# Editing a nanobody against an ArsR family transcriptional regulator

Our target is an ArsR family transcriptional regulator.

Target sequence: MSPSKLDRYLNILETLVDRPRKTDQIAYKTRMKQPMVKHHLVFLVANDVVEKRSSSNKQVFYAITEKGFAVFKTLRAMKYAQKLRDSLSVIDEASEVASVLLKHNPQGKKR

Starting nanobody, numbered sequentially along the chain: QVQLVESGGGLVQPGRSLRLSCAASGYSSGLNYVAWYRQAPGKQRELVASINIADTATYADSVKGRFTISRDNGKNTVYLQMNSLKPEDTAVYYCNVYYDDYWGQGTQVTVSS

Modelled complex:
């Protein structure tokens, strides 16, 4: 079972919310290998979700952009809503079973 | 190259207010982490306040309730509002983006009766 491509992107972006980070720091926090992180960063930079920044000592850091933070928040909210929907599905199934039981019980009708 | 310029310092009486500004250039989307530090003569530089891209702020205990860090439109400028200033707040104030070990000139704040 491979982690989803969406999950890998969200994990990278989450590490960048509080501060810019170098590739090895992102790799450590996401538990991804550095080549995998670099591959994802190429896509994120090309789409202005992340940008490269240089420190005064010429180290390269990656920073989430305002566009990237908006994308991150939207995708996180969509993932949370799906998780809630799955939980409500379980609750709805229980309610449907109870409804079937009530249909077979005339005492459930009241005026 | 990132350039941070601190401004807004001055000489004020205790109980008065100042607002410091940290302006950055060289970023296309602004700053996603900015911190204010201060250093009094003979003391180590200490963190005063920070703000991230989510506008989540942190404060040193010594300034909680008196200082407020904020970000303006455009996200290239961060402010430190300093209310109820005390002589103990006298220091040079610096802003920094965390990942850079370069420090600018800072802005002097002097609180004296």
């Amino acid at each position: 079972m491979s982690p989803s491509k969406l999950d890998r992107y969200l994990n990278i972006l989450e590490t960048l919310v509080d501060r810019p980070r170098k590739t090895d720091q992102i790799a450590y926090k996401t538990r991804m290998k550095q080549p995998m992180v670099k591959h994802h960063l190429v896509f994120l930079v090309a789409n202005d979700v992340v940008e490269k920044r240089s420190s005064s000592n010429k180290q390269v850091f990656y920073a989430i952009t305002e566009k990237g933070f908006a994308v991150f928040k939207t995708l996180r909210a969509m993932k949370y809503a799906q998780k809630l929907r799955d939980s409500l599905s379980v609750i709805d199934e229980a309610s449907e079973v109870a409804s079937v039981l009530l249909k077979h019980n005339p005492q459930g009708k009241k005026r | 190259q990132v350039q941070l310029v601190e401004s807004g310092g001055g000489l004020v009486q205790p109980g008065r207010s100042l607002r410091l500004s940290c302006a950055a250039s060289g970023y296309s989307s602004g700053l996603n982490y900015v911190a204010w530090y201060r250093q009094a003569p003979g003391k180590q530089r200490e963190l005063v306040a920070s703000i991230n891209i989510a506008d989540t702020a942190t404060y040193a205990d010594s300034v909680k309730g008196r200082f407020t860090i904020s970000r303006d439109n455009g996200k290239n400028t961060v402010y430190l509002q300093m209310n109820s200033l005390k002589p103990e707040d006298t220091a040079v104030y610096y802003c920094n983006v965390y990942y850079d070990d370069y420090w600018g000139q800072g802005t002097q704040v002097t609180v004296s009766s």

Every structure and binding effect here is a computed prediction, and none is an experimental measurement.

## Step 1: Ala54 to Leu

We begin in the nanobody's CDR2, changing Ala54 to Leu, and get a much poorer predicted binder. Alanine rests its methyl group against the target's Phe69. With leucine, the complex has no reliable placement, perhaps because there is little room beside that ring. The starting design remains the current lead.

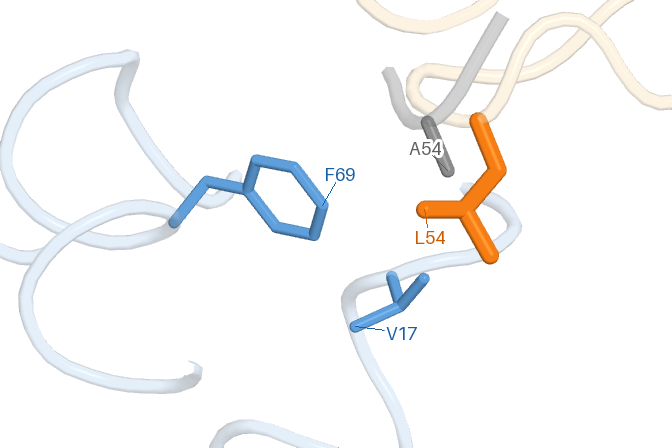
Ala54 to Leu near target Val17 and Phe69, with the old side chain in gray, the new one in orange and target residues in blue. Only one of the repeated predictions is pictured each time, with dashes for its possible hydrogen bonds; the text goes by what most predictions agree on, which may be fewer bonds.

## Step 2: Ile53 to Trp

Next door, Ile53 to Trp also makes a far poorer predicted binder. Isoleucine sits against a hydrophobic patch on the target, formed by Val17, Ile64 and Phe69. Tryptophan is hydrophobic too, yet no dependable complex emerges, so I suspect its broad ring is the wrong shape. We keep isoleucine.

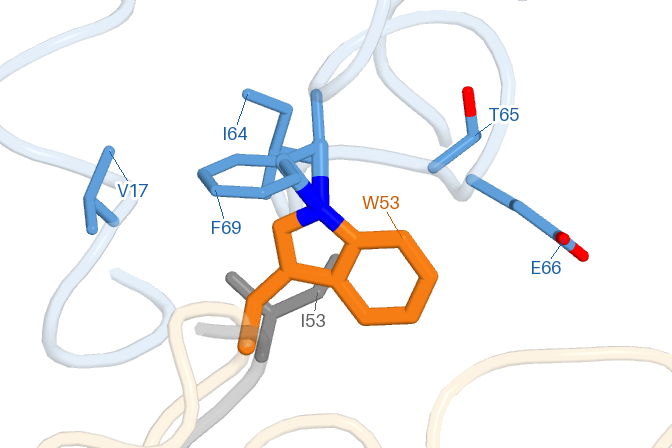
Ile53 to Trp among target Val17, Ile64, Glu66 and Phe69.

## Step 3: Gly30 to Asp

In CDR1, Gly30 to Asp leaves predicted binding about the same. Glycine only grazes the target's Arg53, whereas aspartate leans on it and forms a salt bridge. But the new negative charge also lies near the target's Glu51, and attraction and repulsion may cancel. Glycine stays.

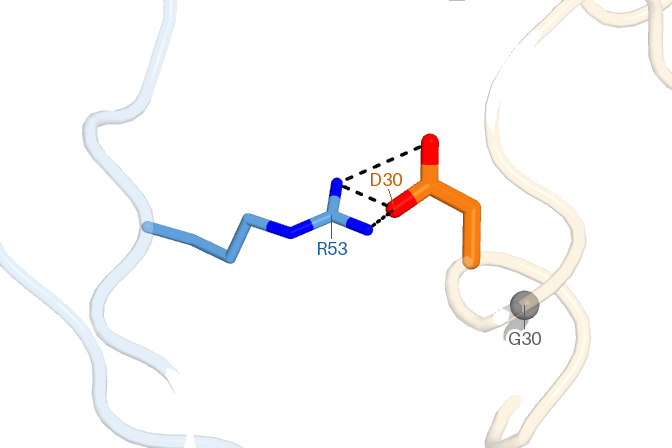
Gly30 to Asp beside target Arg53.

## Step 4: Tyr33 to Lys

Changing Tyr33 to Lys, also in CDR1, gives a better predicted binder. Tyrosine lies across the target loop of Asp18, Arg19 and Pro20. Lysine gives up the proline but still touches the other two, and its positive tip forms a salt bridge with Asp18, a likely source of the gain.

Elsewhere, the binder's Asn32 hydrogen-bonds to target Arg53, while target Glu66 gains a contact with Ile53 and a salt bridge with Arg71 of the nanobody framework. This becomes the current lead.

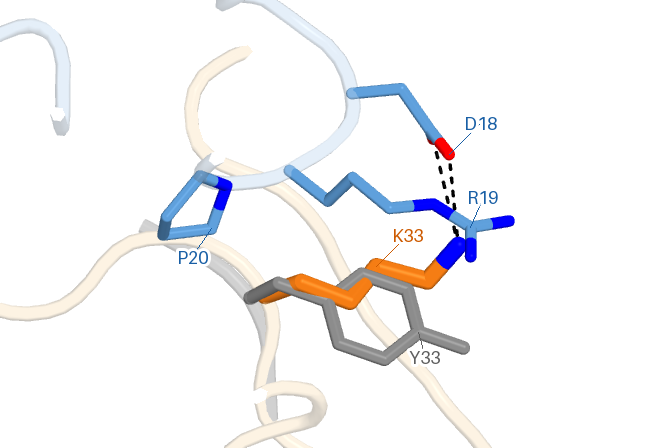
Tyr33 to Lys against target Asp18, Arg19 and Pro20.

## Step 5: Tyr99 to Gly

Now to CDR3, where Tyr99 to Gly yields a much poorer predicted binder. The tyrosine covers the target's Pro20, Arg53, Ser55 and Phe61; glycine just brushes the last two. The binder's neighboring Asp100 also loses its hydrogen bonds to target Ser56. Removing the ring apparently leaves this surface uncovered and unsettles the loop, so the current lead stands.

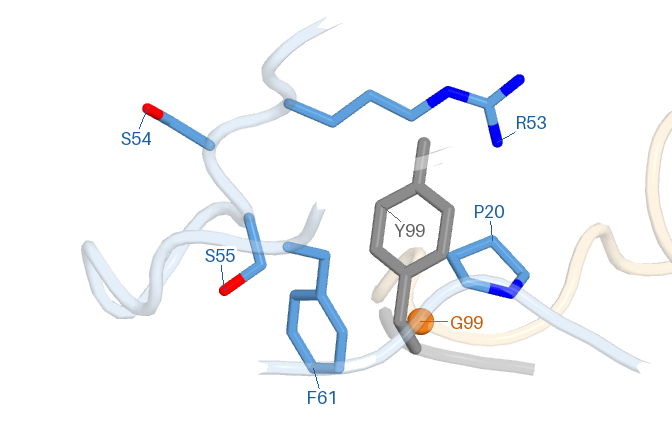
Tyr99 to Gly near target Pro20, Arg53, Ser55 and Phe61.

## Step 6: Ile53 to Arg and Tyr99 to Asp

Here we combine Ile53 to Arg with Tyr99 to Asp, and the result is a far poorer predicted binder, with no trustworthy docking arrangement. The binder's isoleucine had been touching Val17, Ile64, Glu66 and Phe69, and its tyrosine Pro20 and Phe61, among others. Putting charges against these largely nonpolar surfaces is plausibly costly, though we cannot divide the blame. Neither edit is kept.

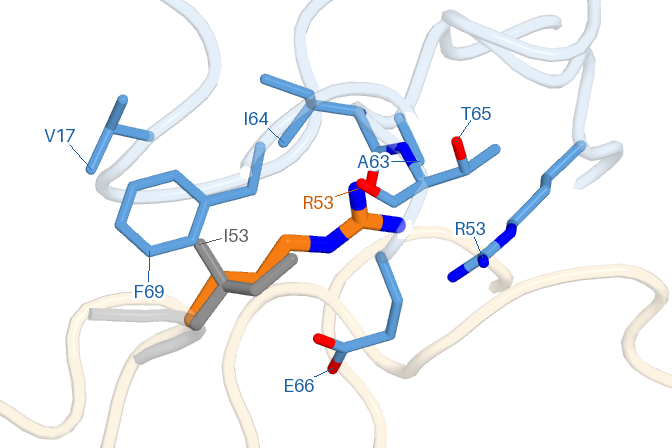
Ile53 to Arg, overlaid on the earlier design's pose, near target Val17, Ile64, Glu66 and Phe69.

## Step 7: Asp101 to Leu

With Asp101 to Leu in CDR3, the nanobody is a much poorer predicted binder. Aspartate only skims the target's Ser56 and Asn57, yet the leucine variant cannot be placed with confidence. Such faint contacts don't explain so large a loss. We retain aspartate.

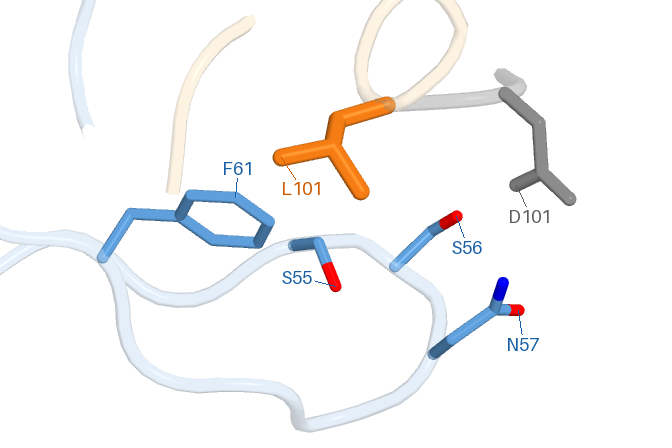
Asp101 to Leu, superimposed on the earlier design's pose, near target Ser55, Ser56 and Asn57.

## Step 8: Tyr98 to Glu

Still in CDR3, Tyr98 to Glu produces a better predicted binder. Tyrosine hardly reaches the target's Arg19. Glutamate forms a salt bridge with it, nestles against it and Pro20, and hydrogen-bonds through its backbone to target Arg53. Notice that the target's adjacent Asp18 and Arg19 now each have an oppositely charged partner, which probably helps.

CDR1 adjusts too. The binder's Asn32 gains hydrogen bonds to the backbone of target Leu16 and Val17, while binder residues 27 to 29 shed some contacts. We carry Glu98 forward in the current lead.

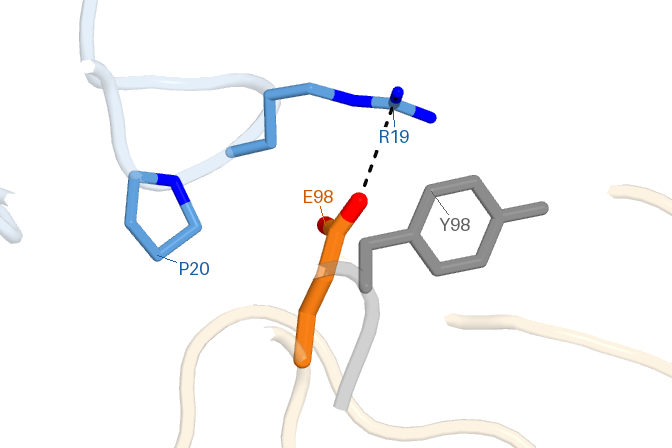
Tyr98 to Glu beside target Arg19 and Pro20.

## Step 9: Asp100 to Pro

Asp100 to Pro is neither a better nor a poorer predicted binder. By now this CDR3 aspartate has no lasting contact with the target, whereas proline settles against Arg53, Ser55 and Phe61. Other contacts come and go, including a loss of packing between the binder's Glu98 and target Arg19, so the gains may simply be offset. The current lead is unchanged.

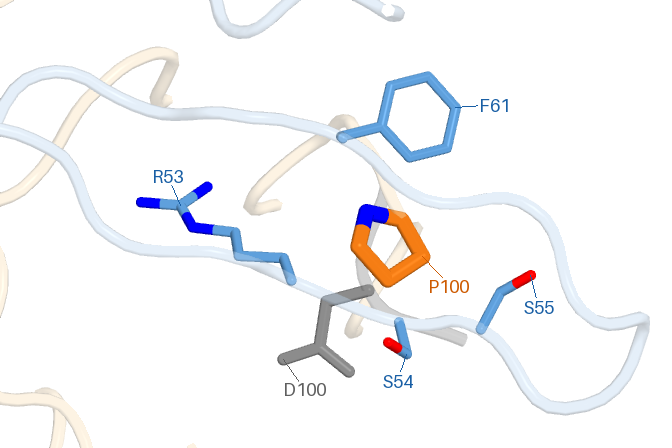
Asp100 to Pro near target Arg53, Ser55 and Phe61.

## Step 10: Asn32 to Ile

Back in CDR1, Asn32 to Ile leaves us with a much poorer predicted binder. Asparagine hydrogen-bonds to the backbone of target Leu16 and Val17, and through its own backbone to Arg53. Isoleucine trades these bonds for packing against Arg19, Pro20 and Ile64. I infer that a small amide suits this spot better than a branched hydrocarbon, which cannot satisfy nearby polar groups. Asparagine stays.

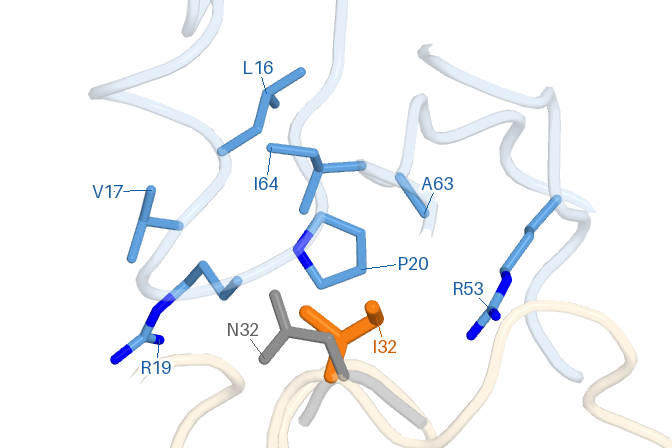
Asn32 to Ile among target Leu16, Val17, Arg19, Pro20, Arg53 and Ile64.

## Step 11: Tyr99 to Gly and Asp100 to Pro

Taken together, Tyr99 to Gly and Asp100 to Pro make a better predicted binder. Glycine retains only glancing contact where tyrosine lay on the target's Pro20 and Phe61. Proline, replacing a disengaged aspartate, covers Arg53, Ser55 and Phe61. In CDR1, Tyr27 regains target Arg53 and Ser28 its hydrogen bond to Glu51.

Remember that proline alone made no difference, and glycine alone was very costly before Glu98 arrived. Perhaps proline takes over the ring's packing role while flexible glycine lets the loop settle, although Glu98 may also matter. Both edits enter the current lead.

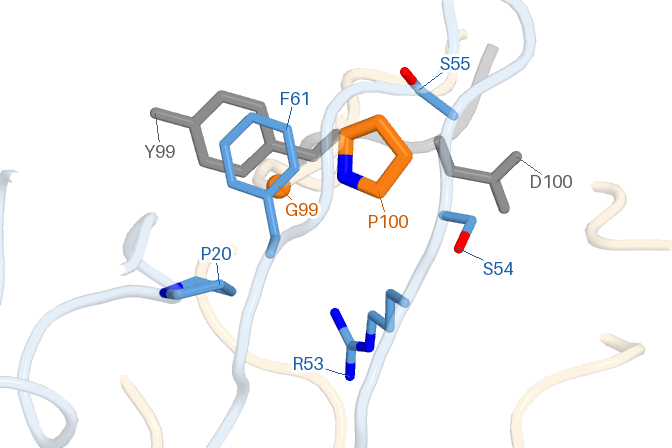
Tyr99 to Gly and Asp100 to Pro against target Pro20, Arg53, Ser55 and Phe61.

## Step 12: Asn32 to Asp and Gly99 to Lys

Pairing Asn32 to Asp with Gly99 to Lys gives a far poorer predicted binder. Aspartate forms a salt bridge with target Arg53, but lacks the amide that donated hydrogen bonds to the Leu16 and Val17 backbone. Lysine presses on Pro20 and Phe61, which glycine scarcely met. Meanwhile, the binder's Arg71 loses its salt bridge to Glu66. Either edit could be responsible, and we keep neither.

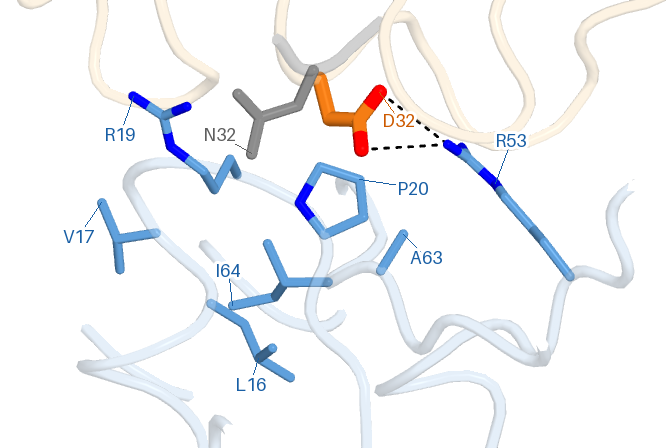
Asn32 to Asp near target Leu16, Val17, Pro20 and Arg53.

## Step 13: Ala54 to Ile

A much poorer predicted binder comes from Ala54 to Ile. The larger side chain keeps alanine's contact with target Phe69 and adds Val17, but the binder's Ile53 loses Phe69. Together with the leucine result, this suggests that bulk here crowds CDR2 out of its fit. We hold on to alanine.

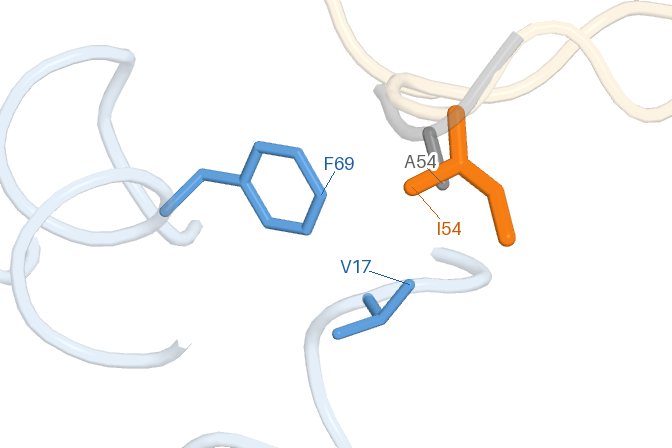
Ala54 to Ile beside target Val17 and Phe69.

## Step 14: Asn32 to Leu and Ile53 to Leu

When we make Asn32 to Leu and Ile53 to Leu, the design is a far poorer predicted binder. No convincing complex forms, so we have no new contacts to read. The first edit removes the amide that bonds to the target backbone, and the second reshapes the side chain on the Val17, Ile64 and Phe69 patch. Their effects can't be separated, and both are dropped.

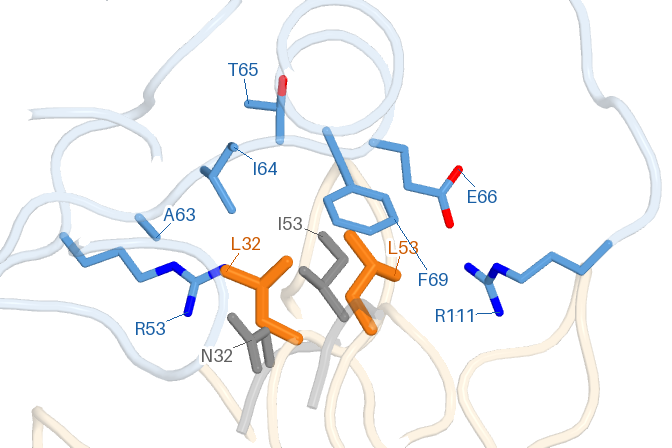
Asn32 to Leu and Ile53 to Leu near target Arg53, Ile64, Glu66 and Phe69.

## Step 15: Lys33 to Arg

Predicted binding is essentially level after Lys33 to Arg. Both side chains form a salt bridge with target Asp18, and both sit near the like charge of Arg19. Arginine adds a hydrogen bond to the Asp18 backbone, while the binder's Asn32 swaps its bonds to Leu16 and Val17 for one to Arg53. The shared positive charge seems to be what counts. Lysine remains in the current lead.

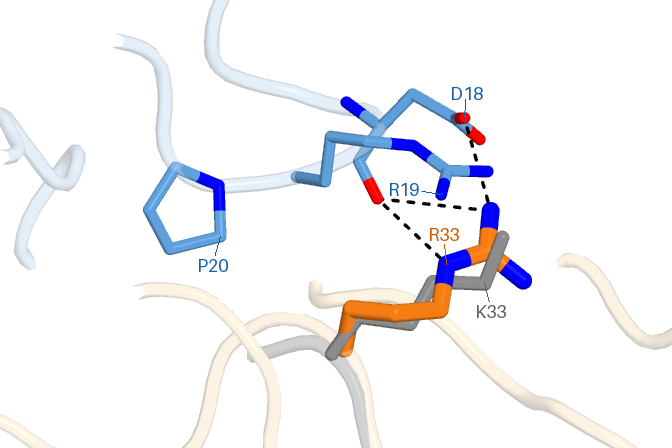
Lys33 to Arg against target Asp18, Arg19 and Pro20.

## Step 16: Asn32 to Thr and Lys33 to Tyr

The combination of Asn32 to Thr and Lys33 to Tyr is a much poorer predicted binder. Threonine misses asparagine's hydrogen bonds and only brushes target Arg53, Ile64 and Glu66. Tyrosine lies on Arg19 and Pro20 but cannot replace the salt bridge to Asp18, which also loses its hydrogen bond from the binder's Asn52. These losses may add up, though neither edit is tested alone here. We discard both.

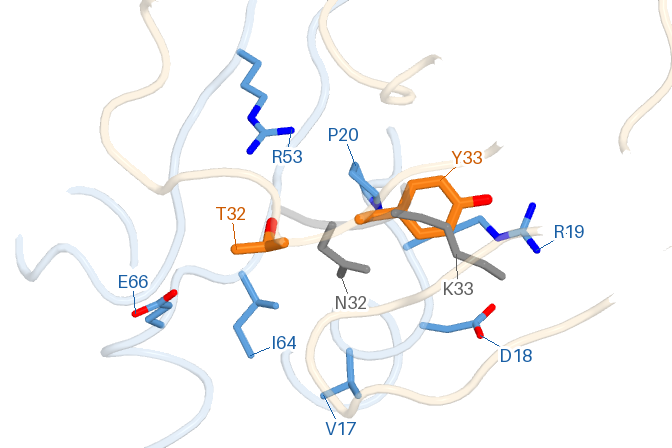
Asn32 to Thr and Lys33 to Tyr near target Val17, Asp18, Arg19, Pro20 and Arg53.

## What this target wants

The best design overall comes from step 11 and carries Tyr33 to Lys, Tyr98 to Glu, Tyr99 to Gly and Asp100 to Pro. It is a far better predicted binder than the start, with a confidently modelled interface.

Final sequence: QVQLVESGGGLVQPGRSLRLSCAASGYSSGLNKVAWYRQAPGKQRELVASINIADTATYADSVKGRFTISRDNGKNTVYLQMNSLKPEDTAVYYCNVEGPDYWGQGTQVTVSS

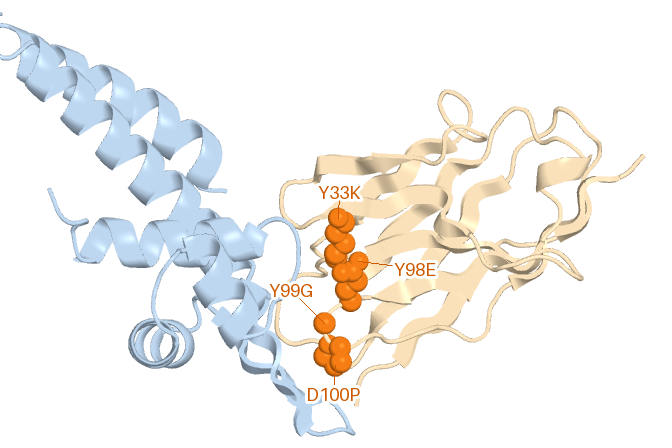
The whole final complex, with the target in pale blue, the binder in pale orange and side chains that differ from the start as orange spheres.

So what do the predictions favor? First, complementary charges: lysine or arginine at binder position 33 for the target's Asp18, and glutamate at 98 for its Arg19. Second, a compact hydrophobic fit, with the binder's Ile53 on Val17, Ile64 and Phe69, and small Ala54 beside it. Third, asparagine at 32, able to hydrogen-bond to the Leu16 and Val17 backbone. Fourth, cover for the target's Arg53, Ser55 and Phe61, best supplied here by Pro100 paired with Gly99. Around this core, the binder's Ser28 and Ser29 hydrogen-bond to Glu51, Asn52 bonds to Asp18, and Arg71 pairs with Glu66, though none of these four is tested by an edit.

The predictions argue against extra bulk at binder positions 53 and 54, isoleucine at 32, leucine at 101, and stripping the ring from 99 with nothing to take its place. They also favor judging each new contact by what it displaces and which charges surround it.